The target is the Bowman-Birk type proteinase inhibitor from soybean (Glycine max).

Target sequence: DDESSKPCCDQCACTKSNPPQCRCSDMRLNSCHSACKSCICALSYPAQCFCVDITDFCYEPCKPSEDDKEN

Starting binder: NNKLKSEKDRKEFIKMLEELLKEVKKDKEEFVKKFKELVKFAEKNVSEDSKEEISKYIDAISFFIEVGFSPDLIYKLLKVFKDYVEQ

All structures and effects on binding here are computed rather than measured, with each outcome reflecting how a prediction rates the interface.

## Trial 1: Position 83

The binder gets valine in place of Asp83, a helix 4 residue that rests against the target's Leu43 and hydrogen-bonds to its backbone. The change is computed to be unfavorable, so the starting design remains the template, the best design so far. Valine still touches Leu43, but its side chain cannot make the hydrogen bond, which probably matters in this pose.

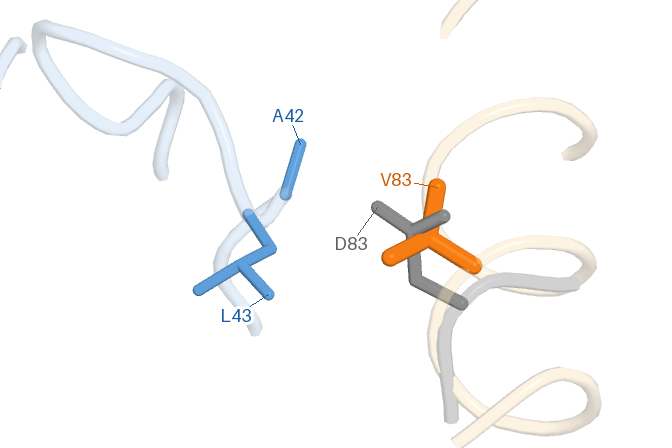
Valine (orange) in place of the binder's Asp83 (gray), with target residues Ala42 and Leu43 (blue). These views use one predicted model apiece and draw its polar contacts as dashes; the text follows the consensus of the predictions, so the two can differ.

## Trial 2: Positions 46, 57 and 67

This trial puts alanine in place of Val46, tryptophan in place of Tyr57 and aspartate in place of Val67. Val46 lies in a binder loop with no steady target contact, while on helix 3, Tyr57 meets the target's Ile40 and Val67 its Thr15. The set is computed to be strongly unfavorable. No reliable pose emerges; a charge at formerly nonpolar position 67 is one possible cause.

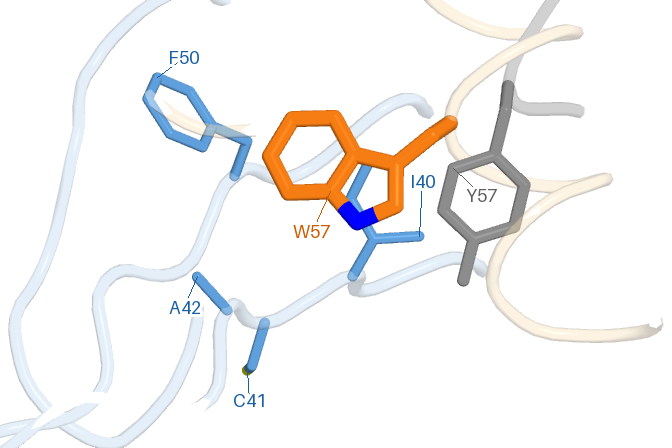
Tryptophan in place of the binder's Tyr57, with target residues Ile40, Cys41, Ala42 and Phe50.

## Trial 3: Positions 62, 67 and 83

The binder takes arginine in place of Ser62, aspartate in place of Val67 and leucine in place of Asp83. Ser62 has no consistent partner on the target, whereas Val67 contacts its Thr15 and Asp83 its Leu43. This too is computed to be very unfavorable. The binder cannot be placed with confidence, and suspicion falls on the recurring Asp67.

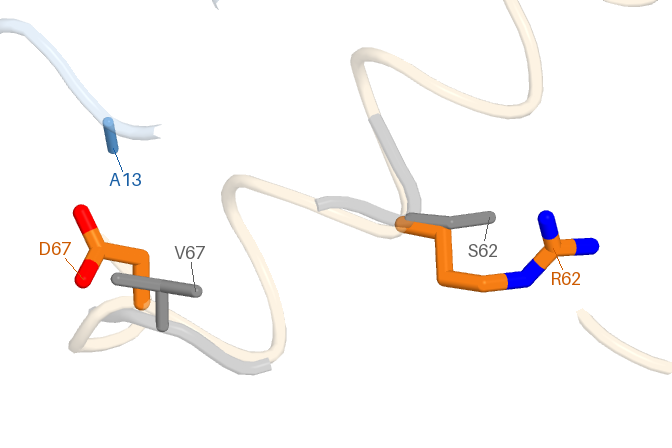
Aspartate in place of Val67 and arginine in place of Ser62, with the old binder laid onto the new pose and the target's Ala13 drawn.

## Trial 4: Positions 60, 67 and 83

Next come leucine in place of Ala60, aspartate in place of Val67 and asparagine in place of Asp83. The old residues touch the target's Val52, Thr15 and Leu43, respectively. Again the result is computed to be strongly unfavorable, and the pose is uncertain. All three large losses share Asp67, suggesting a cost for pulling a carboxylate out of water here, though it is never tested alone.

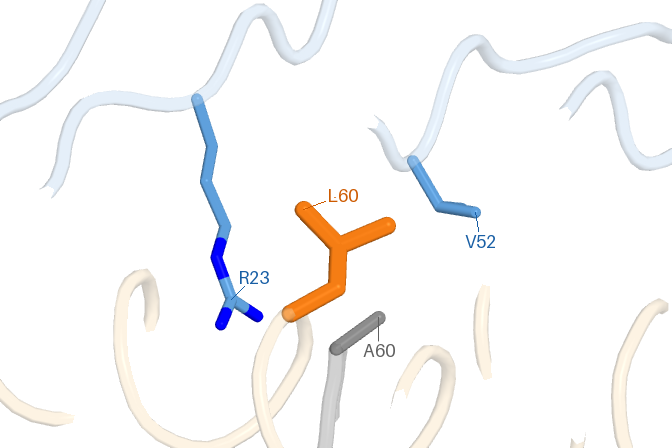
Leucine in place of the binder's Ala60, with target residues Arg23 and Val52.

## Trial 5: Position 63

The change is aspartate in place of Phe63, whose ring reaches from binder helix 3 across two target stretches, Ala13 to Thr15 and Gln21 to Arg23. It is computed to be severely unfavorable, leaving no dependable pose. A small, charged side chain presumably cannot replace that broad aromatic cover, even with Arg23 nearby as a potential salt-bridge partner.

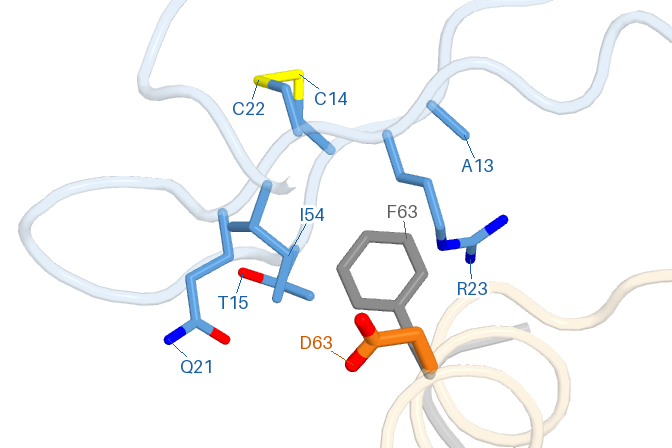
Aspartate in place of the binder's Phe63, with target residues including Ala13 to Thr15 and Gln21 to Arg23.

## Trial 6: Position 68

The loop after binder helix 3 receives valine in place of Gly68, which has no stable target contact. This is computed to be favorable and becomes the template. Val68 only grazes the target's Ala13, and the binder's Val67 loosens its contact with target Thr15, so the contacts hardly explain the gain. Valine may help by restricting a flexible loop.

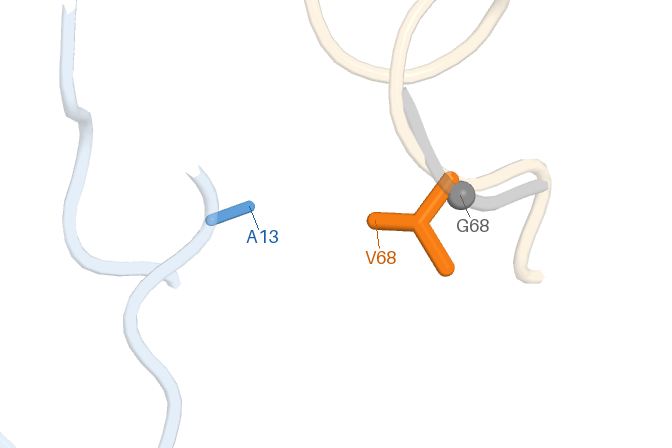
Valine in place of the binder's Gly68, with the target's Ala13.

## Trial 7: Position 67

Here the binder has leucine in place of Val67, which now just brushes the target's Ala13, Cys14 and Thr15. The effect is computed to be about neutral, and valine stays. Leucine packs more fully against all three, so extra nonpolar contact at this spot seems tolerated without adding much.

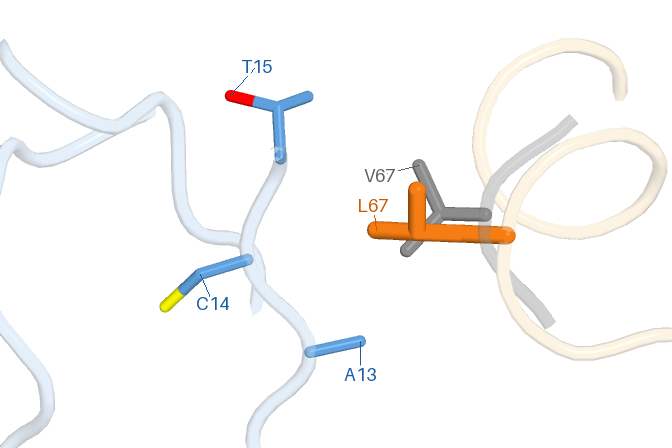
Leucine in place of the binder's Val67, with target residues Ala13, Cys14 and Thr15.

## Trial 8: Positions 57, 59 and 60

Binder helix 3 gets tryptophan in place of Tyr57, serine in place of Asp59 and leucine in place of Ala60. Tyr57 lies against the target's Ile40, Asp59 skims its Arg23, and Ala60 meets its Val52. Together they are computed to be favorable, and all three enter the template.

Trp57 spans the target's Ile40, Cys41 and Phe50, Leu60 covers its Phe50 and Val52, and Ser59 hydrogen-bonds to its Arg23. The binder's Lys56 gains a hydrogen bond to target Ser38 and contact with Ile40. On binder helix 4, Leu73 and Lys76 let go of Phe50, and Val80 trades Ile40 for the target's Gln48. Fuller coverage of the hydrophobic patch is a plausible reason, though no single change can be credited.

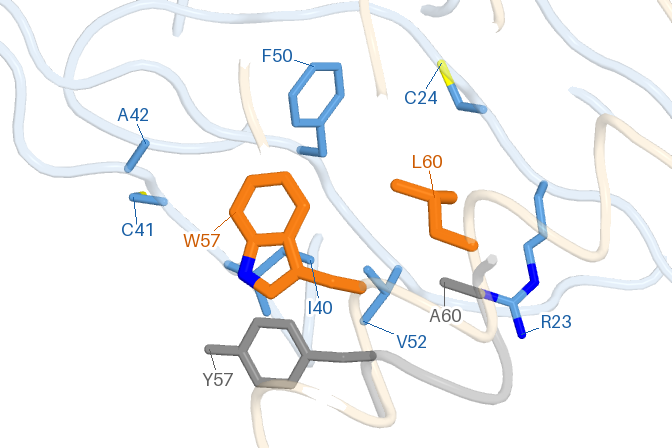
Leucine in place of the binder's Ala60 and tryptophan in place of its Tyr57, with target residues including Ile40, Phe50 and Val52.

## Trial 9: Position 77

With isoleucine in place of Leu77, the binder alters a helix 4 contact with the target's Phe50. The swap is computed to be essentially neutral and is not kept. Isoleucine still meets Phe50, and binder Val67 settles against the target's Ala13 and Cys14. Either aliphatic shape apparently serves.

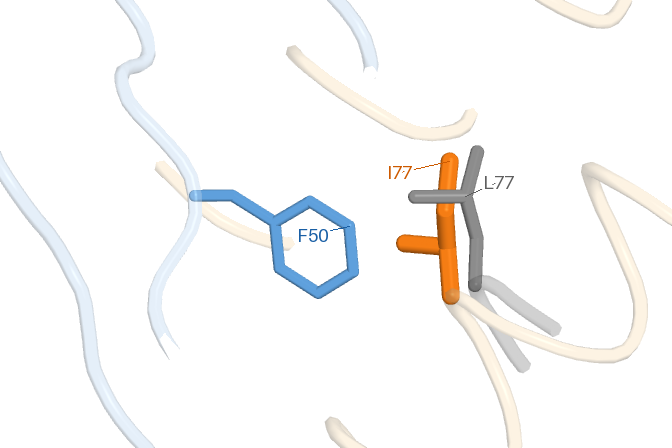
Isoleucine in place of the binder's Leu77, with the target's Phe50.

## Trial 10: Positions 63, 68 and 87

This trial combines tryptophan in place of Phe63, phenylalanine in place of Val68 and leucine in place of Gln87. Phe63 covers the target's Ala13, Thr15 and Gln21 to Arg23, Val68 grazes Ala13, and Gln87 touches the target's Leu43 and hydrogen-bonds to its backbone. The combination is computed to be unfavorable.

Trp63 loses Thr15, Phe68 rests on Ala13, and Leu87 moves to the target's Ser44 without the hydrogen bond. Binder residues 59, 60 and 67 gain contacts, evidently too little to compensate. The larger rings may fit poorly, but their effect cannot be separated from that of Leu87.

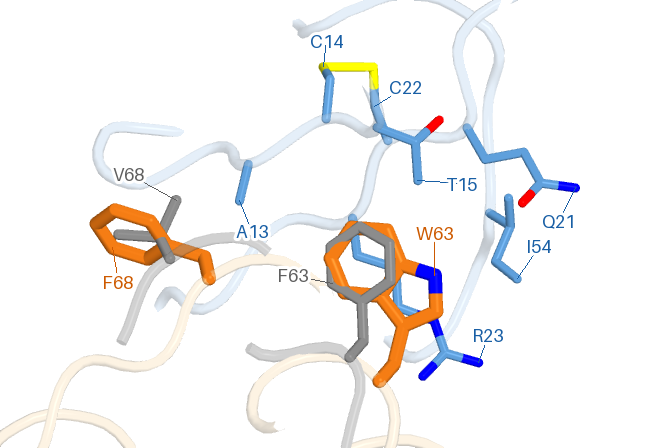
Tryptophan in place of the binder's Phe63 and phenylalanine in place of its Val68, with target residues including Ala13, Thr15 and Arg23.

## Trial 11: Positions 28, 83 and 87

The binder receives glutamate in place of Lys28, leucine in place of Asp83 and asparagine in place of Gln87. Lys28, on helix 2, has no steady target contact, Asp83 by now only brushes the target's Ala42 and Gln48, and Gln87 bonds to the backbone of target Leu43. Computed to be favorable, this set becomes the template.

Glu28 makes no lasting contact either, Leu83 keeps the same light touches, and Asn87 merely skims the target's Leu43 and Ser44. These contacts do not explain the gain. Unlike in trial 1, however, Asp83 has no hydrogen bond to Leu43 left to lose.

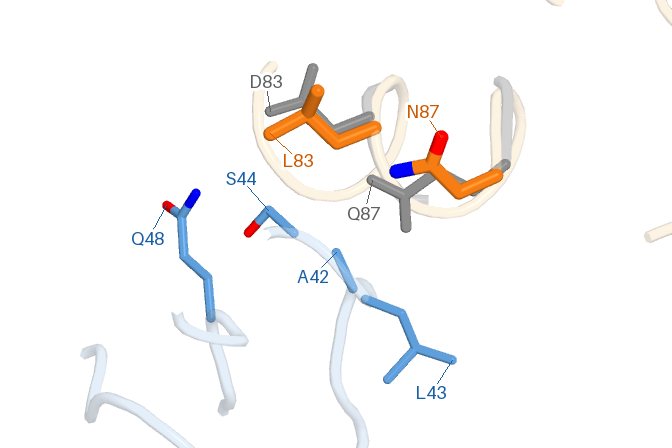
Asparagine in place of the binder's Gln87 and leucine in place of its Asp83, with target residues Ala42, Leu43, Ser44 and Gln48.

## Trial 12: Positions 17, 46 and 50

The changes are isoleucine in place of Leu17, alanine in place of Val46 and alanine in place of Ser50, all binder positions without regular target contact. They are computed to be roughly neutral, and the template stands. Binder Trp57 picks up the target's Ala42, but the new residues stay off the interface, which probably explains the indifference.

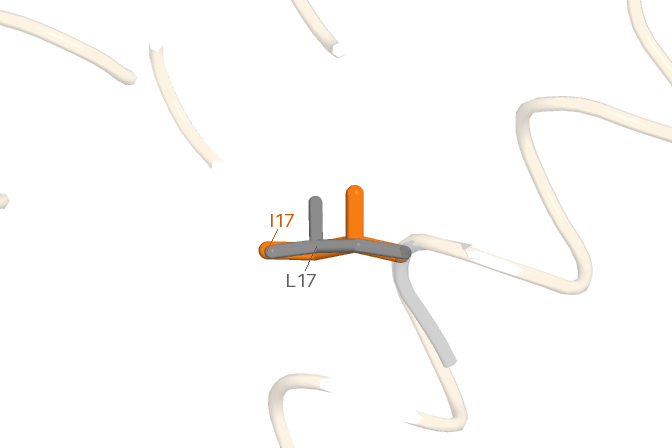
Isoleucine in place of the binder's Leu17, with no target residue close enough to draw.

## Trial 13: Positions 53, 57 and 80

Now the binder carries tyrosine in place of Glu53, glutamine in place of Trp57 and isoleucine in place of Val80. Glu53 grazes the target's Ile40, Trp57 covers its Ile40, Cys41 and Phe50, and Val80 meets its Gln48 and Phe50. The outcome is computed to be strongly unfavorable, with no trustworthy pose. Exchanging the broad indole for a flexible polar amide is a likely cause, although crowding at the other two positions could contribute.

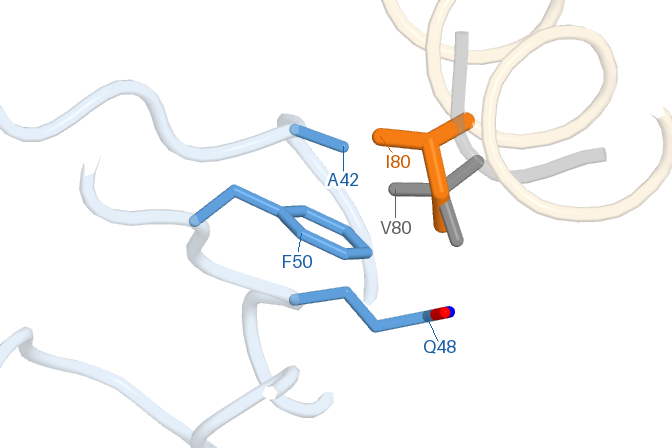
Isoleucine in place of the binder's Val80, with target residues Ala42, Gln48 and Phe50.

## Trial 14: Positions 57, 59 and 73

This trial puts phenylalanine in place of Trp57, aspartate in place of Ser59 and threonine in place of Leu73. Trp57 lies on the target's Ile40, Cys41 and Phe50, Ser59 bonds to its Arg23, and Leu73 touches its Ser25. The trio is computed to be unfavorable.

Phe57 reaches only Ile40, Asp59 scarcely meets Arg23 despite their opposite charges, and binder Leu60 loses the target's Val52. These losses seem to outweigh the gains, which include a hydrogen bond from Thr73 to the target's Gln11.

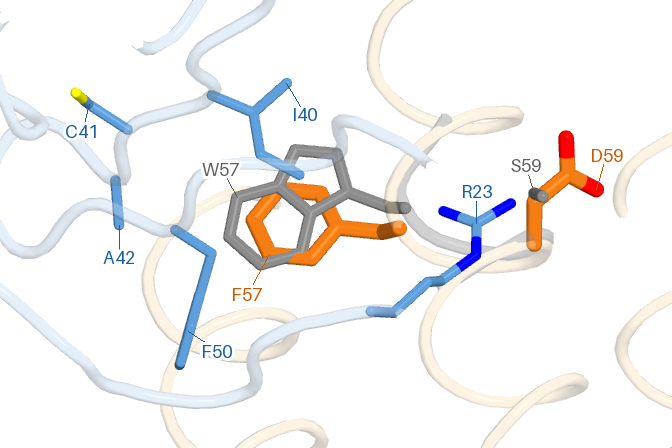
Phenylalanine in place of the binder's Trp57 and aspartate in place of its Ser59, with target residues including Arg23, Ile40 and Phe50.

## Trial 15: Positions 53, 57 and 83

The binder takes threonine in place of Glu53, phenylalanine in place of Trp57 and aspartate in place of Leu83. Glu53 lightly touches the target's Ile40, Trp57 spans its Ile40, Cys41 and Phe50, and Leu83 brushes its Ala42 and Gln48. This is computed to be very unfavorable.

Thr53 still grazes Ile40, and Asp83 hydrogen-bonds to Gln48, but Phe57 again loses Cys41 and Phe50. The smaller ring is a recurring suspect, though the contacts do not explain why this drop is larger than in trial 14.

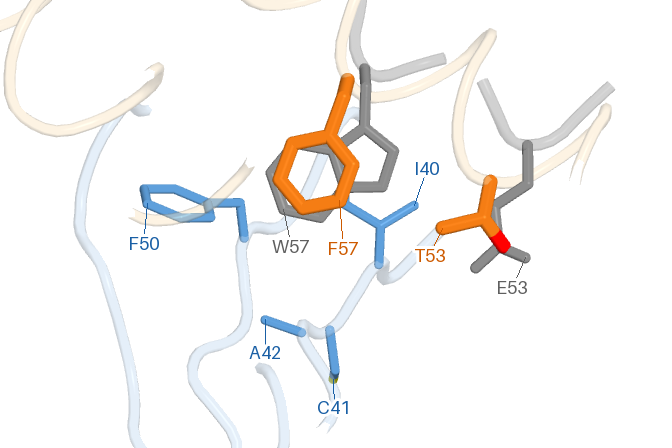
Phenylalanine in place of the binder's Trp57 and threonine in place of its Glu53, with target residues Ile40, Cys41, Ala42 and Phe50.

## The resulting design

The best design is the template from trial 11: NNKLKSEKDRKEFIKMLEELLKEVKKDEEEFVKKFKELVKFAEKNVSEDSKEEISKWISLISFFIEVVFSPDLIYKLLKVFKLYVEN

It carries Val68 from trial 6, Trp57, Ser59 and Leu60 from trial 8, and Glu28, Leu83 and Asn87 from trial 11. It is computed to be far more favorable than the start, with a confidently predicted interface.

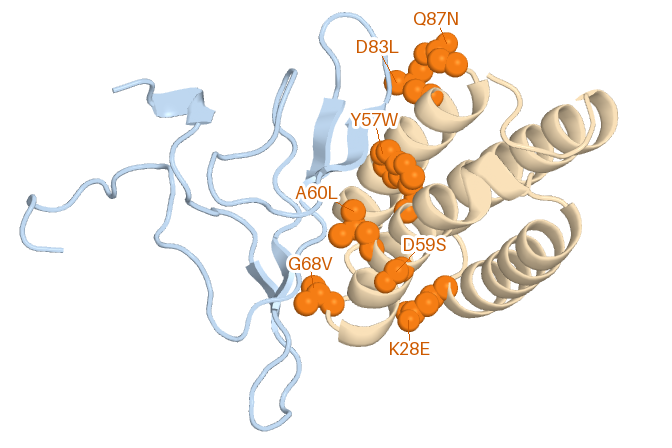
The whole final complex, with the target pale blue, the binder pale orange and side chains that differ from the start as orange spheres.

## What this target wants

The predictions favor a largely nonpolar face on binder helices 3 and 4, with two aromatic anchors. Phenylalanine at 63 covers the target's surface between Ala13 and Arg23, with the binder's Phe64 alongside. Tryptophan at 57 and leucine at 60 cover the target's Ile40, Phe50 and Val52, though their evidence comes from combined changes. Aliphatic side chains at binder positions 77 and 80 flank Phe50, while the binder's Leu73 and Tyr84 meet the target's Ser25 and Ala42.

Around this core, the favored design has lysine at 56 and serine at 59 hydrogen-bonding to the target's Ser38 and Arg23, and valine rather than glycine at 68. The predictions argue against aspartate at 63 and, less directly, against aspartate at 67 and a smaller or more polar side chain in place of Trp57.